Mutating a nanobody against an Enterococcus SnoaL-like domain-containing protein

Target sequence: MIEKERARRIADEVVTYFLSHDCTDITSQMTFKEVGFTAKVCGPCPERPADLEHFIDMLNTPRDITLENYYVELLGGHQTIHEEKDYYLLGLMIDEATIVFEDDFLTVHLFRKTYGQGN

Starting nanobody: EVQLQASGGGFVQPGGSLRLSCAASGAIVYVNAVGWFRQAPGKEREFVSAIRTRRGETHYYADSVKGRFTISRDNSKNTVYLQMNSLRAEDTATYYCAWLLYSFTTEGALYWGQGTQVTVSS

Backbone model:
């Protein structure tokens, strides 16, 4: 149950990224498996987001399992959302990401391993 | 939808070599891993090799191809290669490339390319 709430908050932050760039037709798909959780958030974006390379760099931050309860409370919490802080927190909570922008369509794939799963 | 293009297949004698290429059209922003799979007639698609680029570059190989196949990526990071040496009849298959998210299985693949045929004739 806690892991499902973390997954929801993670996916919601990606939706927030889309909304912050006026990408207003958003599809979010979450899939839970024994190995972990995947999210796919996608939709048309009229222009390539100007900060996309920065978003990618922040998502590429190595995951930090030791303080996840602290990070999840900050993710999408009660404070004003700032671009760099929110992206960095998101990166600390995930294991893998793939991001595609093609034909004015943005797709974000995330994977978060369930604790104790291999590979 | 992203389209991957695998190329470089052909006919070769046992012991020969081929180099496969996997390229994606359009803009690609970030891809965690690219893998090669193969499928012989009547068999399931099986993992061959992968290159993972998150925080450096790591190469993976199925036991059946270790020491004979080498995966690599060009400087532009738009094309992944599979150098196949010392080819054997059992390497005959259609080879597919895929973008991988979290595992080196068909389950972990996000996008697939059209295959390229490799035939190692006796």
């Amino acid at each position: 149950m806690i892991e499902k709430e973390r997954a929801r908050r993670i996916a919601d932050e990606v939706v927030t990224y889309f909304l912050s760039h006026d990408c207003t037709d958003i599809t979010s798909q979450m899939t839970f498996k024994e190995v972990g959780f995947t999210a796919k958030v996608c939709g048309p974006c009229p222009e390539r987001p100007a900060d996309l390379e920065h978003f990618i760099d922040m998502l590429n931050t190595p995951r930090d399992i030791t303080l996840e309860n602290y990070y999840v409370e900050l993710l999408g919490g009660h404070q004003t959302i700032h671009e760099e802080k929110d992206y960095y927190l998101l990166g600390l909570m995930i294991d893998e990401a793939t991001i595609v922008f093609e034909d004015d369509f943005l797709t974000v794939h995330l994977f978060r391993k369930t604790y104790g799963q291999g590979n | 939808e992203v389209q991957l293009q695998a190329s470089g297949g052909g006919f070769v004698q046992p012991g020969g070599s081929l180099r496969l290429s996997c390229a994606a059209s359009g803009a690609i922003v970030y891809v965690n891993a690219v893998g090669w799979f193969r499928q012989a007639p009547g068999k399931e698609r099986e993992f061959v090799s992968a290159i993972r680029t998150r925080r450096g570059e790591t190469h993976y190989y199925a036991d059946s191809v270790k020491g004979r196949f080498t995966i690599s990526r060009d400087n532009s990071k738009n094309t992944v290669y599979l150098q196949m040496n010392s080819l054997r009849a059992e390497d005959t298959a259609t080879y597919y490339c895929a973008w991988l998210l979290y595992s080196f299985t068909t389950e972990g693949a996000l996008y697939w390319g059209q295959g390229t045929q490799v035939t190692v004739s006796s």

The site centers on the target strand from D95 to E102, flanked by strand residues T38, H109 and F111 and by a helix and loop spanning L52 to R63. All structures and binding outcomes here are computed predictions, not measurements. Numbering is sequential along each chain rather than by an antibody scheme, and every mutation is in the binder.

1. The first mutant changes N to L at position 32 in CDR1 and L to P at position 101 in CDR3. N32 hydrogen-bonds to target E96, while L101 rests against target T38, E96, A97 and H109 to F111. After these mutations, the binder is predicted to bind far more loosely. No reliable pose emerges, perhaps because leucine cannot replace the hydrogen bond or proline distorts CDR3.

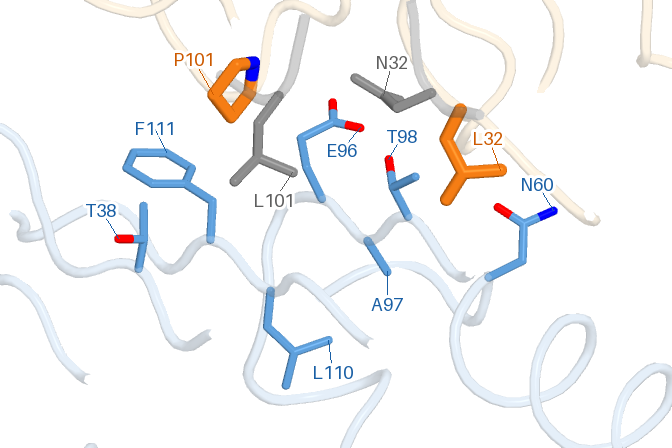
N to L at position 32 and L to P at position 101 near target E96 and F111, with old side chains gray, new ones orange and target residues blue. In every panel, a dashed line is a polar contact in that particular model; only those that persist from model to model count as bonds in the text.

2. Next come R to N at position 52 in CDR2 and L to A at position 110 in CDR3. R52 forms a salt bridge with target E96, and binder L110 touches target T98 and H109. Predicted affinity worsens greatly. The pose is uncertain, but both replacements may be too short to fill their sites.

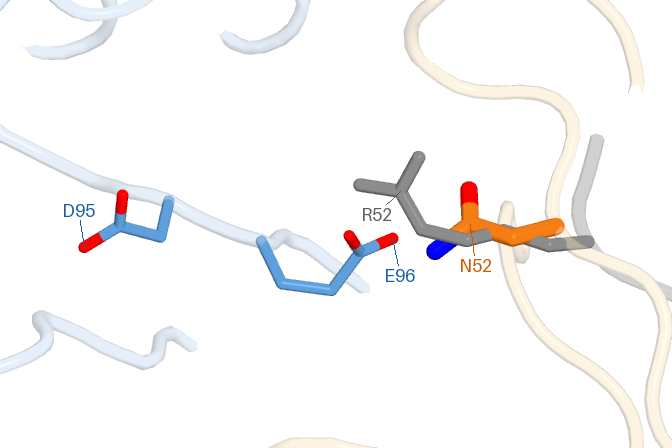
R to N at position 52, beside target D95 and E96.

3. R to Y at position 52 and L to H at position 101 replace two neighbors of target E96. In predicted binding, this mutant is essentially unchanged. Y52 lies against E96 and hydrogen-bonds to the target D95 backbone, while H101 bonds to target E96 and the target L110 backbone. These bonds may offset the lost salt bridge.

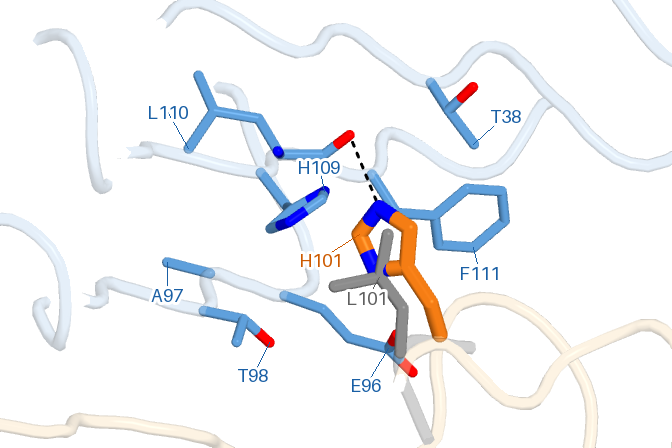
L to H at position 101, among target T38, E96, L110 and F111.

4. R to G at position 54 accompanies L to P at position 101. R54, in CDR2, hydrogen-bonds to the target backbone at L59, T61 and D95, and L101 lies on the target's strands. Carrying both mutations, the binder is predicted to bind far worse than the running best. Its placement is unresolved, and either the missing arginine or the proline could be responsible.

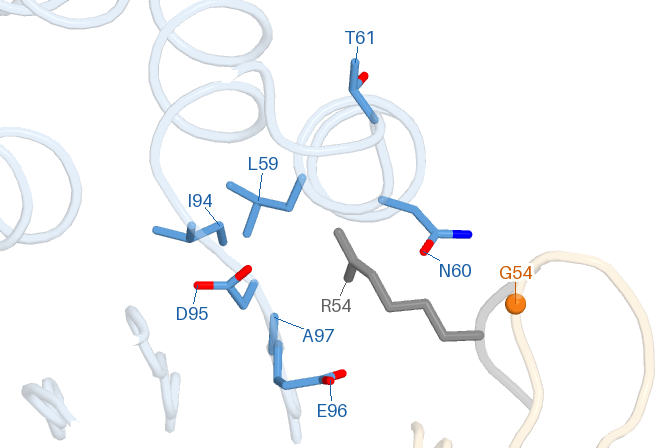
R to G at position 54, laid onto the earlier pose near target L59, T61 and D95.

5. R to G at position 55 and L to I at position 110 alter residues touching target P62 and target T98 and H109, respectively. After these mutations, the binder is predicted to bind more tightly, and it becomes the running best. I110 keeps leucine's partners, G55 only grazes the target, and binder N32 and R52 gain bonds to the target backbone. Removing the arginine may let the loops settle, although neither mutation is tested alone.

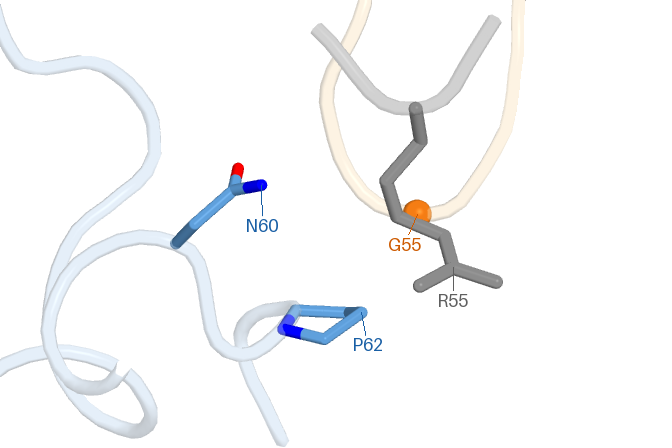
R to G at position 55, near target N60 and P62.

6. A to I at position 27 and I to T at position 28 change CDR1 residues that scarcely reach target I99 to E102. Predicted affinity improves, and both mutations are carried forward. I27 rests on target E102, while T28 hydrogen-bonds to target R48 and pairs its backbone with that of target F101. This probably extends the pairing of CDR1 with the target strand.

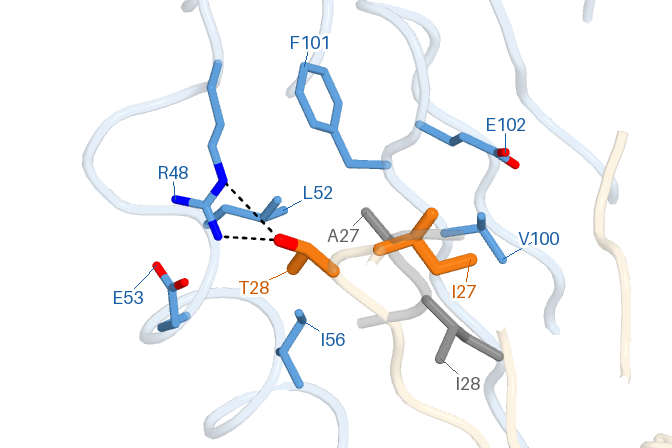
A to I at position 27 and I to T at position 28, near target R48, F101 and E102.

7. R to N at position 52 returns with Y to F at position 111. R52 now engages target D95 and E96, and Y111 hydrogen-bonds to target H109. In predicted binding, this mutant is severely impaired. N52 retains only a hydrogen bond to E96, and binder F111 hardly meets the target. The shorter reach and missing hydroxyl may both matter.

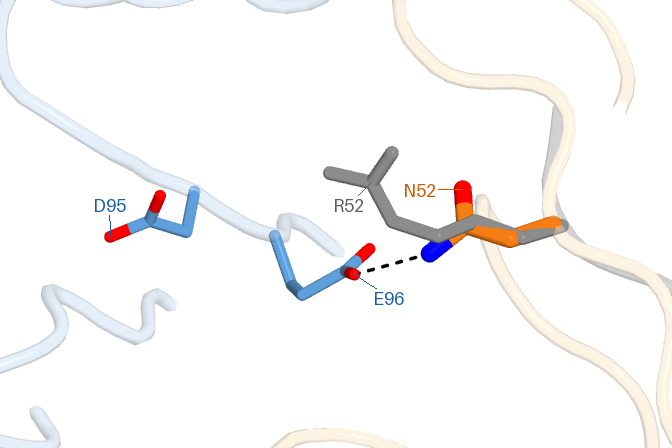
R to N at position 52, facing target D95 and E96.

8. This mutant has Y to T at position 30 and R to Q at position 54. Y30 contacts target I56, N60 and I99, while R54 bonds widely to the target backbone. Carrying these, the binder is expected to bind far worse than the running best. T30 keeps the backbone pairing with I99 but loses N60, and Q54 bonds only to target D95. Both changes probably loosen the hold on the helix.

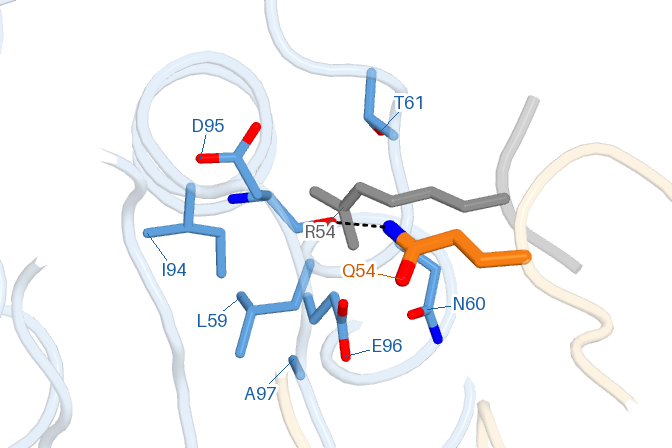
R to Q at position 54, near target L59, T61 and D95.

9. The mutations are N to S at position 32, A to L at position 33 and R to K at position 54. N32 contacts target N60, E96 and A97, A33 has no steady partner, and R54 bonds to the target backbone. After these changes, the binder is expected to bind more tightly, and all three are kept. S32 bonds to E96 and A97, L33 leans on E96, and K54 bonds to the backbone of target L59, T61, G91 and I94. Binder G55 also gains a backbone bond to N60. Lysine's positive charge plausibly suits backbone carbonyls, as arginine's does, but the gain cannot be assigned to one mutation.

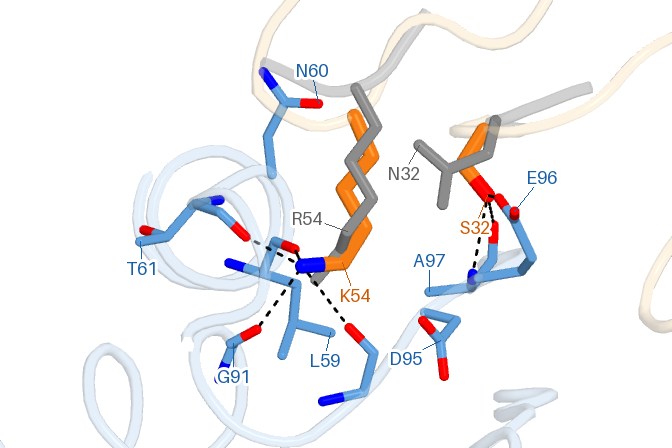
R to K at position 54 and N to S at position 32, near target T61, G91, E96 and A97.

10. Y to R at position 30 joins T to V at position 53. Y30 lies against target I56, N60 and A97, whereas T53 only brushes N60. Predicted affinity falls sharply. R30 preserves the hydrogen bonds but packs only against I56, and V53 remains peripheral. The loss may reflect the missing aromatic ring.

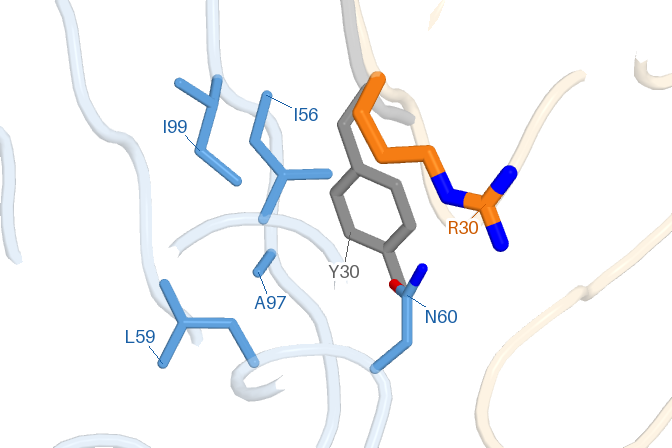
Y to R at position 30, among target I56, N60, A97 and I99.

11. L to P at position 33 and L to V at position 101 replace leucines that both touch target E96. In predicted binding, this mutant is greatly impaired. There is no dependable pose to interpret, but proline may disturb the backbone pairing of neighboring S32 with target A97.

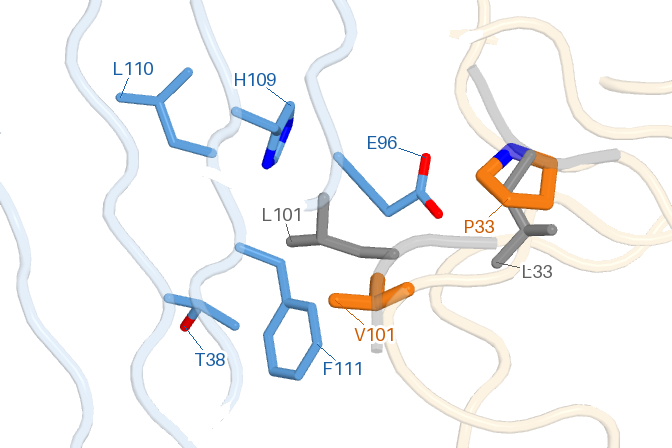
L to P at position 33 and L to V at position 101, near target T38, E96 and F111.

12. This mutant combines L to F at position 33, R to I at position 52 and G to K at position 55. L33 and R52 contact target E96, and G55 pairs with the target N60 backbone. Carrying these, the binder is predicted to bind worse than the running best. F33 still rests on E96, but I52 loses the salt bridge and the bond to target D95, and K55 loses the N60 pairing. These missing polar contacts are a likely cause.

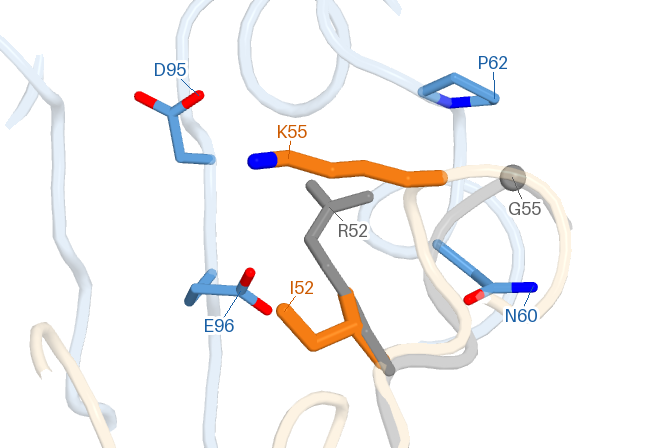
R to I at position 52 and G to K at position 55, near target N60, D95 and E96.

13. Next are V to D at position 31, K to I at position 54 and I to T at position 110. V31 skims target A97 and T98, K54 bonds to the target backbone, and I110 covers target T98 and H109. After these mutations, the binder is predicted to bind far more loosely. No trustworthy pose results, but isoleucine cannot make lysine's side-chain bonds, and aspartate may be repelled by target D95 and E96.

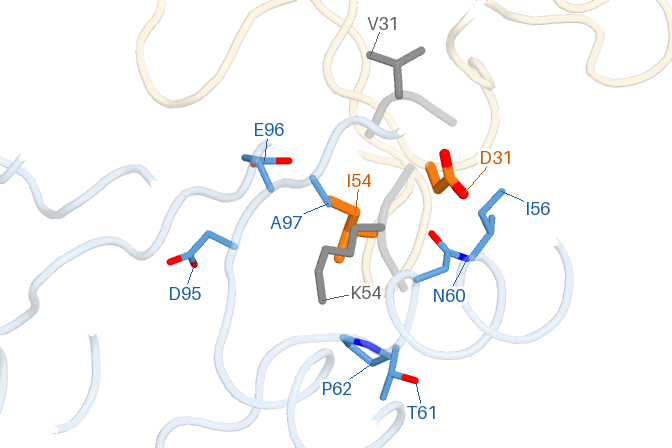
K to I at position 54 and V to D at position 31, laid onto the earlier pose near target N60, D95 and E96.

14. S to K at position 32 comes with Y to I at position 102 and I to T at position 110. S32 bonds to target E96 and A97, Y102 touches target K33, T38 and F111, and I110 meets target T98 and H109. Predicted affinity drops steeply. The pose is again unresolved, though lysine may crowd the strand pairing and threonine offers less nonpolar surface.

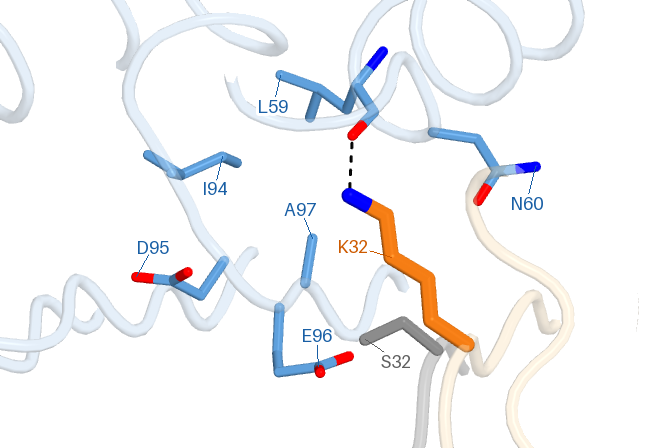
S to K at position 32, near target N60, E96 and A97.

15. L to G at position 101 and Y to L at position 102 alter residues that share target T38 and F111. In predicted binding, this mutant is about unchanged, and it is not kept. G101 makes little contact, while L102 reaches target V35 to F37, F111 and K113. In CDR1, T28 loses its bonds as V29 gains contacts with target L52, I56 and I99, so gains may balance losses.

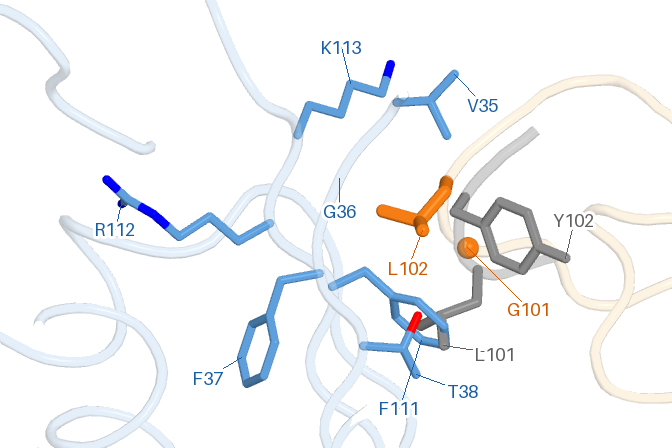
L to G at position 101 and Y to L at position 102, near target V35, F37 and F111.

16. The mutations are T to V at position 28, R to S at position 52 and K to R at position 54. T28 bonds to target R48 and F101, R52 to target D95 and E96, and K54 to the target backbone. Carrying these, the binder is expected to bind far worse than the running best. V28 loses threonine's bonds, S52 bonds only to E96, and binder G55 loses its bond to target N60. R54 retains lysine's partners, so the other two mutations are likelier causes.

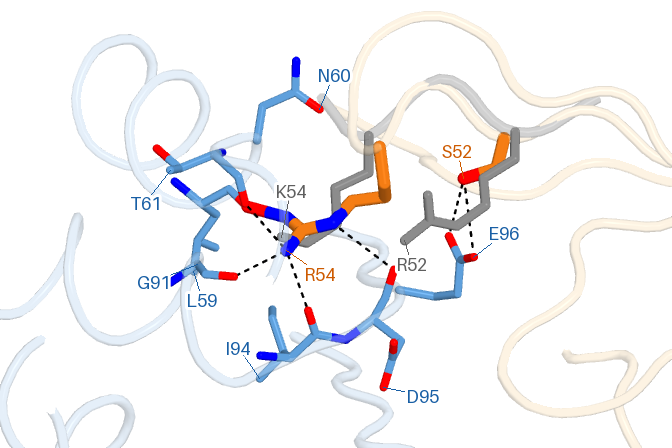
K to R at position 54 and R to S at position 52, near target T61, I94, D95 and E96.

The best design overall is mutant 9, which includes the mutations of mutants 5 and 6. It has a confidently modeled interface and is predicted to bind far better than the start.

Final sequence: EVQLQASGGGFVQPGGSLRLSCAASGITVYVSLVGWFRQAPGKEREFVSAIRTKGGETHYYADSVKGRFTISRDNSKNTVYLQMNSLRAEDTATYYCAWLLYSFTTEGAIYWGQGTQVTVSS

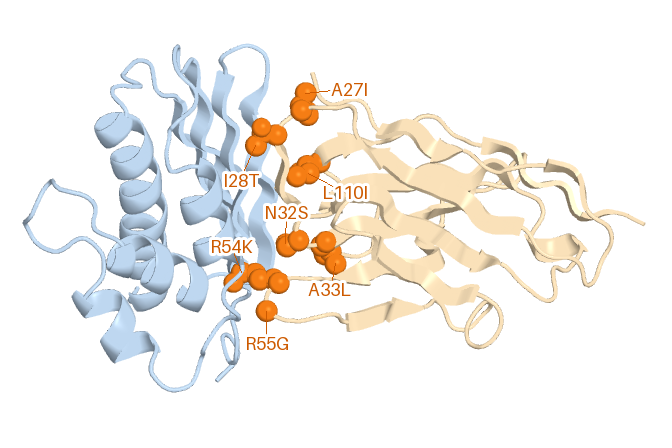
The whole final complex, with the target pale blue, the binder pale orange and side chains that differ from the start as orange spheres.

The predictions favor a CDR1 whose positions 28, 30 and 32 pair with the backbone of target F101, I99 and A97. The preferred side chains are threonine at 28 for target R48, tyrosine at 30 against the helix, and a small polar residue at 32, with nonpolar residues at 27 and 33. In CDR2, they favor a long side chain at 52 that both lies against target E96 and bonds to target D95, lysine or arginine at 54, and glycine at 55. In CDR3, they favor isoleucine or leucine at 110 and tyrosine at 111, while positions 101 and 102 tolerate some variation.

The predictions disfavor proline at 33 or 101, bulky residues at 32, loss of the ring at 30, short side chains at 52 or 110, and uncharged residues at 54. Because every mutant carries several mutations, these preferences are inferences from combinations.